# Fitting a minibinder to a carrier domain

The surface covered by this binder centered on one helix of its target, a carrier domain-containing protein from Planctomycetota. That helix displayed valine, leucine and tryptophan side chains, with a short helical turn alongside and acidic residues around the edges. The binder, a helical miniprotein of 71 residues, lay across this surface using its second and third helices.

Target sequence: MSNQVIDASTILSWLQNRISQELGCTVDEVDFDQPLDLLGLDSVSLLWIAGELAEWLKIEITTSMVFEDTSLPVLSQKTYALYVASNSAT

Starting binder sequence: SPSEEDIKIAKEAIKELRKLKKEGASKEEIRSVARSALDRLLENKGISKEFIYSFLDEAKEVFKEVIKKNQ

The two are predicted to dock like this:
Amino acid sequence: MSNQVIDASTILSWLQNRISQELGCTVDEVDFDQPLDLLGLDSVSLLWIAGELAEWLKIEITTSMVFEDTSLPVLSQKTYALYVASNSAT
Amino acid sequence: SPSEEDIKIAKEAIKELRKLKKEGASKEEIRSVARSALDRLLENKGISKEFIYSFLDEAKEVFKEVIKKNQ
């Protein structure tokens, strides 16, 4: 039985699927390369998903990370960096 | 800087969110309260981004507690 390693691509896939669920569509129907504020999520929906992400990975995700000039690929990379930092021994 | 009314809206909303969390209210109801409060705050076109982010950070912490309870 294999253990899944969380990396930036795992986080990106999770976000894409979760956002598609929120929008009521399939992942194929969304252009995830555009800025987050153009995806059609209201602010509270996005904030809720950020809370889910933070609880999944046991990290702190700030409002500014989510709402200021970001896209899903960028957010996933920043989130992964925080995740790695939180798992450091020292 | 936030007006006296903006501060009251934010404080009352956070109190309501915390109450709903304690009562086991649905995520839909909790999100609806947050959405209504944000809409009211944004009626003040001069409201600072910093105040809005402070409110959203507090709301996010309530959301995280609800999410944790439902896992």

All structures and binding outcomes described here were predictions, with no laboratory measurement behind them. Each mutant carried a single replacement and was compared with the baseline, meaning the best design up to that point.

## Along the target's central helix and the neighboring turn

The first mutant changed binder isoleucine 67 to lysine, and computed binding fell sharply. Ile67, near the end of the third helix, had rested against the target's Trp48, Gly51, Glu52 and Glu55. With lysine, the binder could not be placed reliably. The nearby glutamates might have seemed to invite a positive charge, but a branched, nonpolar cover for the tryptophan and glycine probably mattered more.

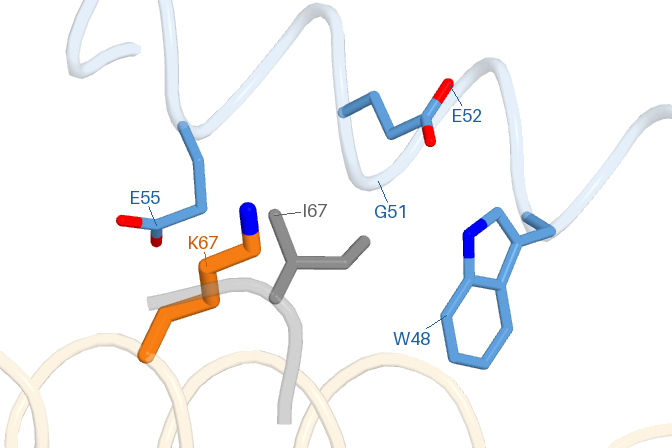
Isoleucine 67 to lysine, laid onto the earlier design's pose near target Trp48, Gly51, Glu52 and Glu55, with the old side chain gray, the new one orange and target residues blue. Here and below, any dashes link polar atoms that lie close in one sampled model; the description keeps to bonds found in a majority of the models.

Changing binder tyrosine 53 to histidine gave a mutant that underperformed badly in silico. This third-helix tyrosine had spread across the target's Thr63, Ser64, Phe67 and Glu68, hydrogen bonding to the glutamate. Histidine kept only the contact with Thr63, and the binder's Lys64 also lost touch with target Ala54. The smaller, more polar ring apparently could not span this patch.

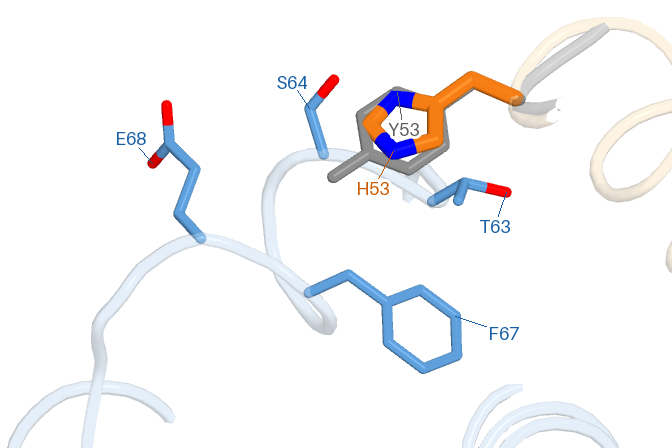
Tyrosine 53 to histidine, with target Thr63, Ser64, Phe67 and Glu68.

One helical turn along, binder leucine 56 to asparagine came out far behind in the prediction. Leu56 had nestled among the target's Leu47, Thr63 and Phe67, and the mutant yielded no dependable binding arrangement. An amide needs hydrogen-bond partners to make up for leaving water, and this largely oily site probably offered too few.

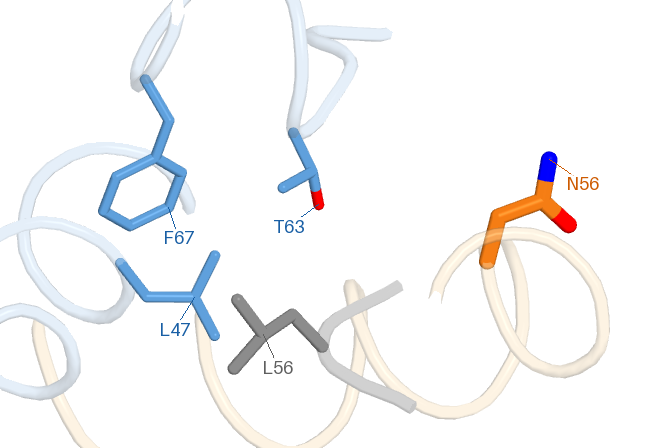
Leucine 56 to asparagine, laid onto the earlier design's pose beside target Leu47, Thr63 and Phe67.

On the binder's second helix, alanine 34 to methionine was computed to be strongly unfavorable. The alanine's methyl group had sat against target Val44, whereas the mutant's position on the target was uncertain. Both side chains are nonpolar, so size was the likelier problem: the helix may have approached too closely to leave room for methionine.

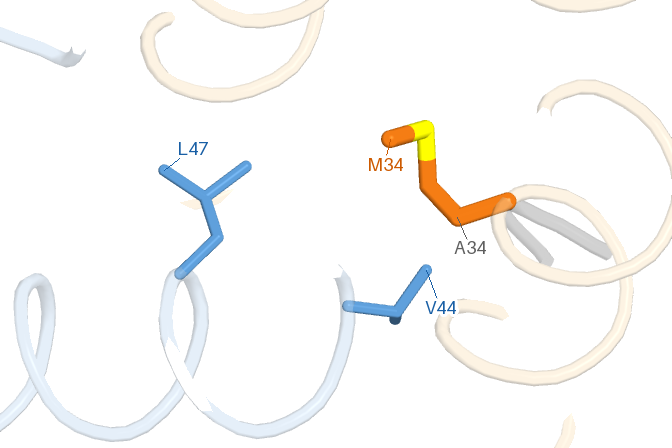
Alanine 34 to methionine, with target Val44 and Leu47.

With binder phenylalanine 63 changed to leucine, computed binding dropped steeply. From the middle of the third helix's contact face, Phe63 had touched the target's Val44, Leu47 and Trp48. The leucine mutant produced no trustworthy model of the complex, suggesting that nonpolar character alone could not stand in for the broad, flat ring.

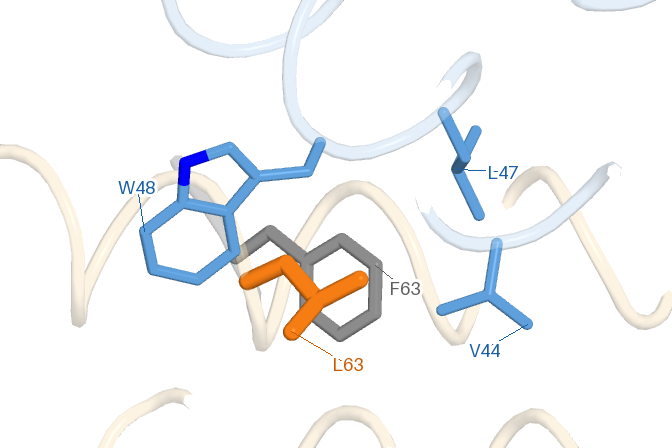
Phenylalanine 63 to leucine, with target Val44, Leu47 and Trp48.

Binder lysine 68 to arginine outperformed the baseline in silico. At the end of the third helix, lysine had only grazed target Glu55. Arginine lay against that glutamate and formed a salt bridge with it. The charge was unchanged, so the gain plausibly came from the longer reach and the guanidinium group, which pairs well with a carboxylate. This mutant became the baseline.

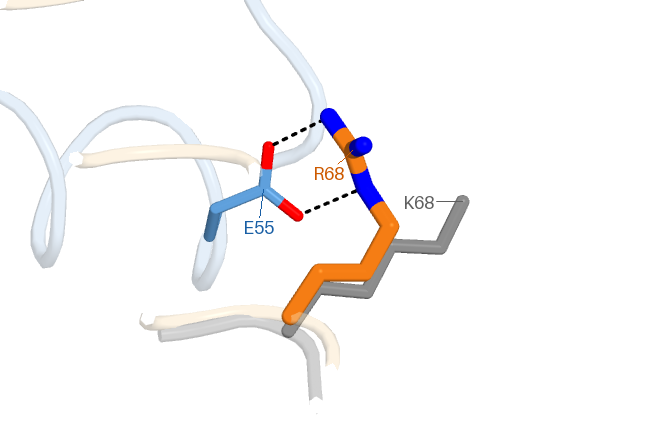
Lysine 68 to arginine, with target Glu55.

In that background, binder tyrosine 53 to isoleucine came out behind in the prediction. Isoleucine still met the target's Thr63 and Phe67, but no longer reached Ser64 or Glu68. Elsewhere, the binder lost Lys49's salt bridge to target Glu68, Asp57's hydrogen bond to the backbone of target Thr63, and Lys64's contact with target Glu55. Together with the histidine result, this suggested that the site needed tyrosine's full span.

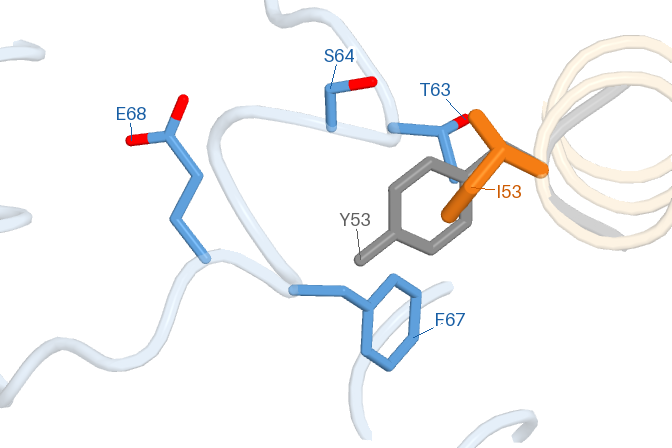
Tyrosine 53 to isoleucine, with target Thr63, Ser64, Phe67 and Glu68.

Binder phenylalanine 63 to valine underperformed by a wide margin in silico. The prediction could not settle on how this mutant sat against the target. Valine is smaller even than leucine, and probably left unfilled much of the space that the ring had occupied beside target Val44, Leu47 and Trp48.

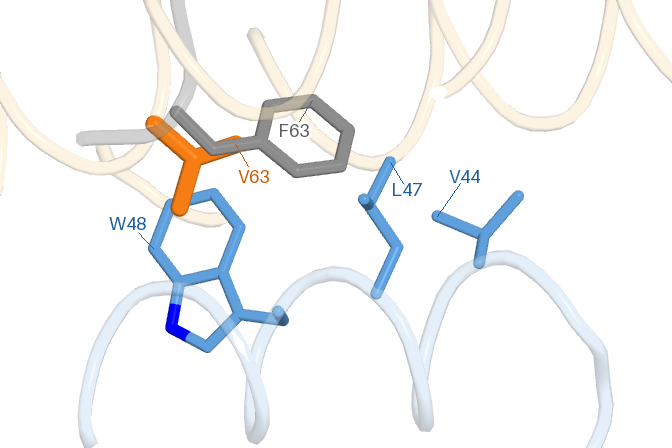
Phenylalanine 63 to valine, with target Val44, Leu47 and Trp48.

Changing binder phenylalanine 63 to isoleucine also sent computed binding far down. Isoleucine touched the target's Leu47 and Trp48 but missed Val44, and the surrounding contacts shifted. Among the changes, binder Ile30 met target Trp48 and binder Arg31 paired with target Asp42, while binder Arg35 lost its hydrogen bond to target Ser45 and binder Lys49 its salt bridge to target Glu68. None of the aliphatic replacements tried here seemed able to fill the space as the aromatic ring had.

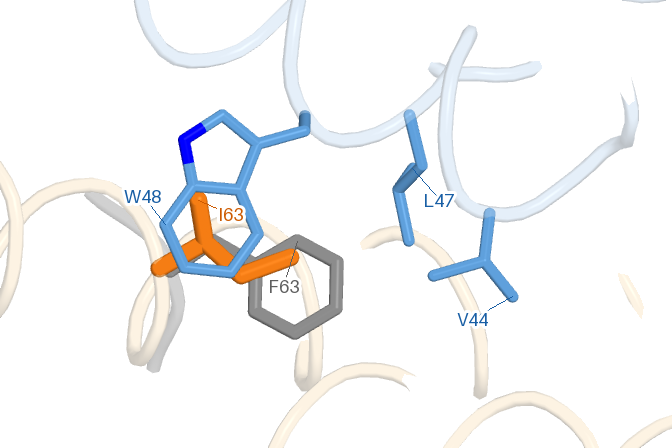
Phenylalanine 63 to isoleucine, with target Val44, Leu47 and Trp48.

## Around the target's loops and the ends of its central helix

Binder lysine 60 to leucine was computed to be favorable. This third-helix lysine had lain against target Leu47 and hydrogen bonded to the backbone of target Ile61. Leucine kept the Leu47 contact and gave up the hydrogen bond, and the salt bridge between binder Lys49 and target Glu68 disappeared too. No new contact accounted for the gain. One possibility was that leucine covered the same nonpolar spot without the cost of partly burying a charge. The replacement joined Arg68 in the baseline.

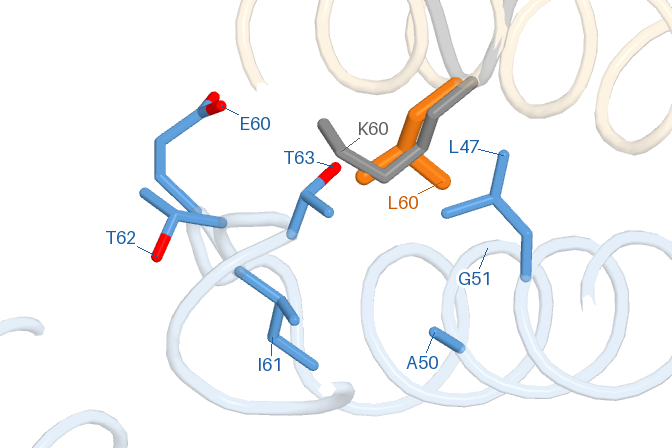
Lysine 60 to leucine, with target residues including Leu47, Glu60, Ile61 and Thr63.

Binder leucine 38 to arginine left computed binding about level. From the second helix, leucine had just brushed the target's Ser43 and Val44. Arginine made a salt bridge with target Asp42, hydrogen bonded to Ser43 and leaned on Val44, although binder Lys64 lost contact with target Ala54. The new polar interactions may have only repaid the cost of displacing water and restraining a flexible side chain. The baseline kept its leucine.

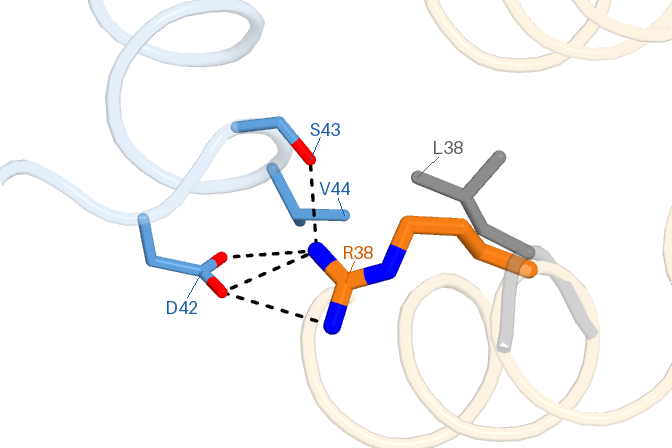
Leucine 38 to arginine, with target Asp42, Ser43 and Val44.

A charge reversal on the third helix, binder lysine 64 to glutamate, made no real difference to the prediction. Lysine had touched the target's Gly51, Ala54 and Glu55 and formed a salt bridge with its Glu60. Glutamate retained the Gly51 and Glu55 contacts, lost the bridge and put its negative charge near Glu55. Meanwhile, binder Glu61 was no longer close to the like-charged target Glu60. That relief may have compensated, or charge at this edge may have counted for little. Lys64 stayed.

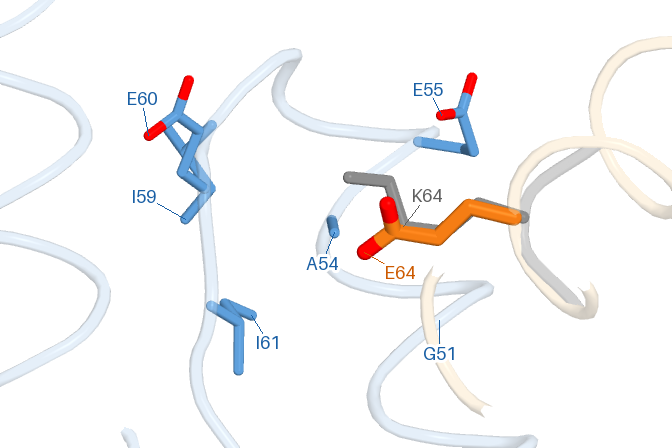
Lysine 64 to glutamate, with target residues including Gly51, Ala54, Glu55 and Glu60.

Computed binding went down when binder leucine 56 was changed to isoleucine. The isomer still touched the target's Leu47 and Thr63 but lost Phe67, and neighboring binder Asp57 lost its hydrogen bond to the Thr63 backbone. Isoleucine branches closer to the main chain, which probably kept it from reaching the phenylalanine. Read alongside the asparagine mutant, this implied that the site needed leucine's shape as well as its nonpolar character.

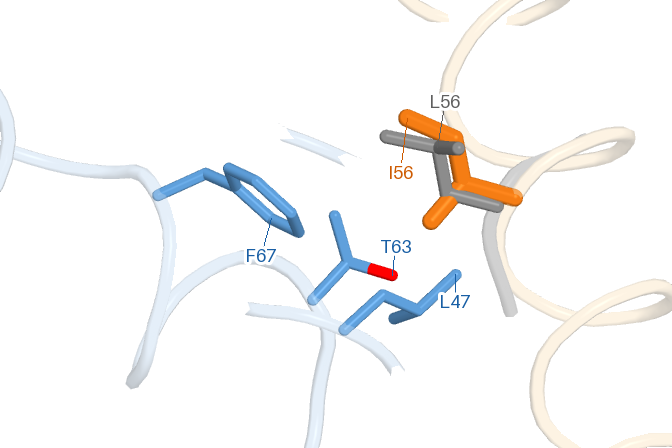
Leucine 56 to isoleucine, with target Leu47, Thr63 and Phe67.

Binder lysine 64 to arginine performed about as well as the baseline in silico. Arginine formed salt bridges with the target's Glu55 and Glu60 and a hydrogen bond to the backbone of its Ile59, while losing the Gly51 contact. Binder Glu61 again ceased to lie near target Glu60. Since neither extra charge pairing nor charge reversal had moved the outcome, position 64 appeared to contribute little through its charge, and lysine was retained.

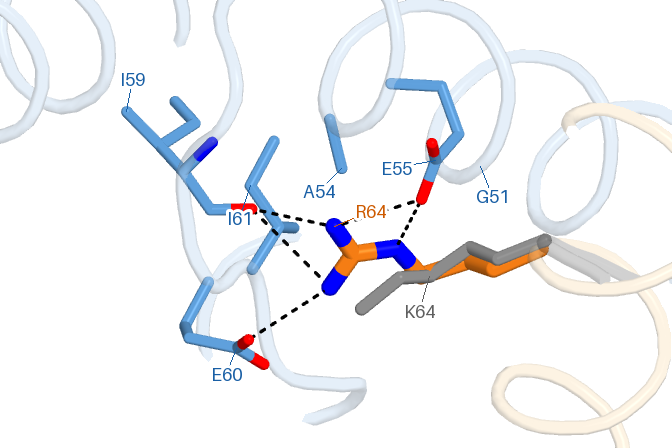
Lysine 64 to arginine, with target residues including Glu55, Ile59 and Glu60.

## The binder's third helix beside the target's connecting loop

Binder glutamate 61 to leucine was computed to be roughly neutral. The glutamate had been near target Glu60, a potentially repulsive pairing, while leucine made no persistent contact with the target. Water probably screened those charges well enough that removing one gained little. The replacement was not carried forward.

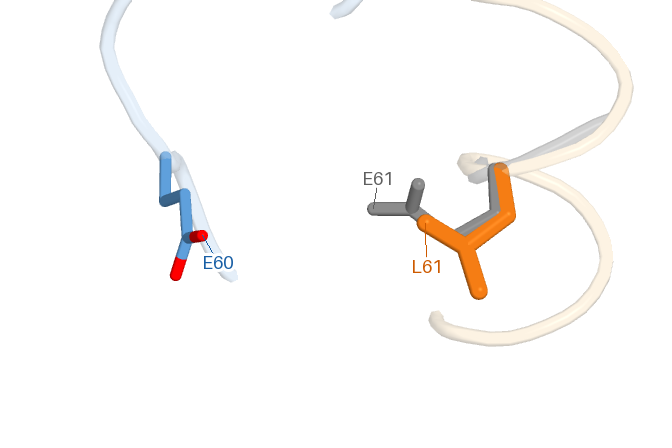
Glutamate 61 to leucine, with target Glu60.

Changing binder glutamate 58 to aspartate left the prediction essentially unchanged. Neither side chain engaged the target consistently, so shortening the residue while preserving its charge had no evident way to affect the interface. The baseline kept Glu58.

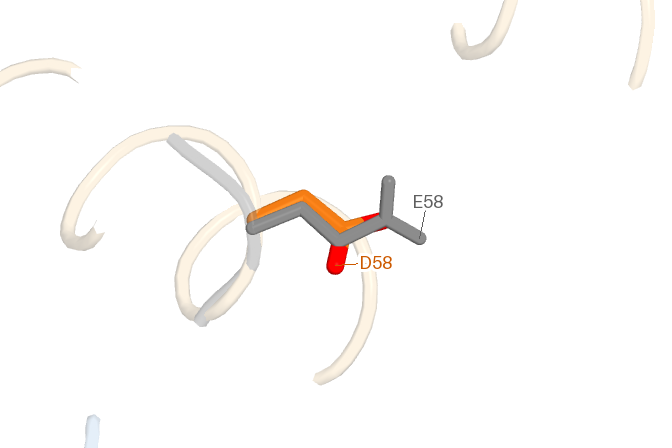
Glutamate 58 to aspartate, with no target residue close enough to be drawn.

Binder aspartate 57 to glutamate came out about even in the prediction. Aspartate had hydrogen bonded to both the side chain and the backbone of target Thr63. Glutamate preserved those bonds and rested against the threonine, although a further bond from the binder's own backbone was lost. Binder Lys49 regained its salt bridge with target Glu68. Either carboxylate seemed able to serve the threonine, and Asp57 remained.

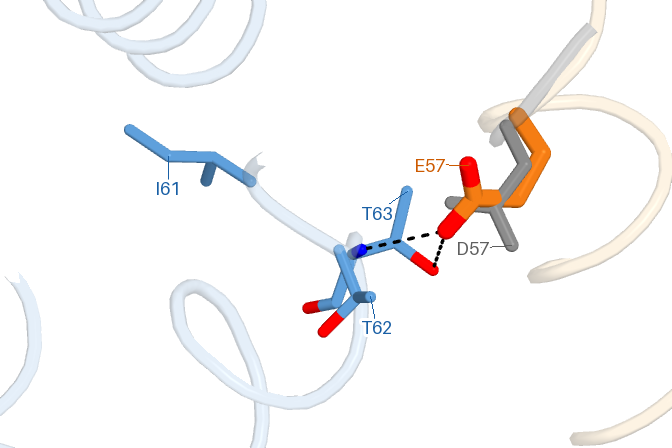
Aspartate 57 to glutamate, with target Ile61, Thr62 and Thr63.

With binder glutamate 61 changed to tyrosine, computed binding held roughly steady. Like leucine, tyrosine removed the negative charge near target Glu60 without finding a lasting partner. A large ring apparently added nothing where it had no target surface to settle against, and the baseline was unchanged.

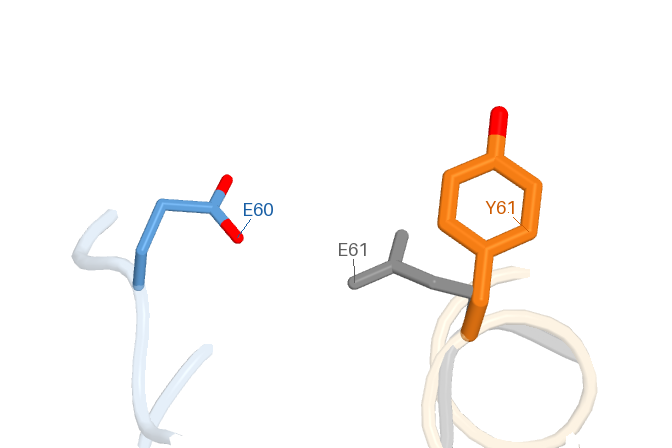
Glutamate 61 to tyrosine, with target Glu60.

## The complete interface

The best design carried two replacements, lysine 68 to arginine and lysine 60 to leucine. It far outperformed the starting binder in silico, and its interface was predicted with confidence.

Final binder sequence: SPSEEDIKIAKEAIKELRKLKKEGASKEEIRSVARSALDRLLENKGISKEFIYSFLDEALEVFKEVIRKNQ

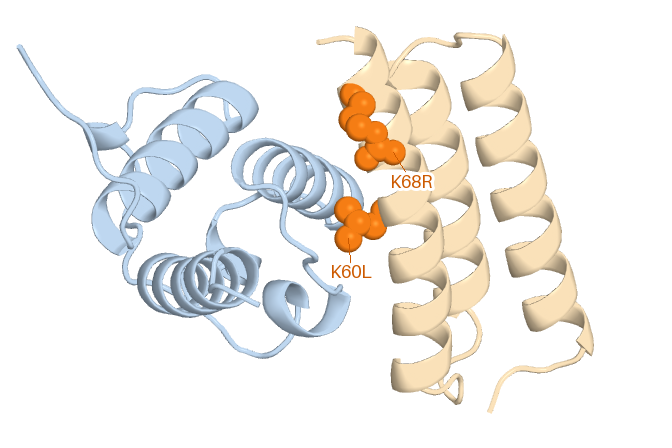
The whole final complex, with the target pale blue, the binder pale orange and the side chains that differ from the start, Leu60 and Arg68, as orange spheres.

## What this target wanted from a binder

The predictions favored a closely fitted nonpolar center over the target's Val44, Leu47, Trp48 and Phe67. On the binder, that meant an aromatic ring at Phe63, leucine's particular shape at Leu56, a branched nonpolar side chain at Ile67 and a small one at Ala34. Tyr53 supplied the breadth to cover the target from Thr63 to Glu68, and leucine was preferred to lysine at binder position 60, beside target Leu47.

Around that center, the predictions favored arginine at binder position 68, paired with target Glu55, and accepted either acidic residue at position 57, hydrogen bonded to target Thr63. Binder Arg31 and Arg35 formed salt bridges with target Glu22 and Asp42, but were never varied, so their importance remained untested. Binder positions 38, 58, 61 and 64 tolerated the replacements tried, and extra salt bridges at 38 and 64 brought no computed gain.

The changes to avoid, according to the predictions, were shrinking the aromatic residues at binder positions 53 and 63, enlarging Ala34, altering the branching of Leu56, and putting polar or charged side chains in place of Leu56 or Ile67.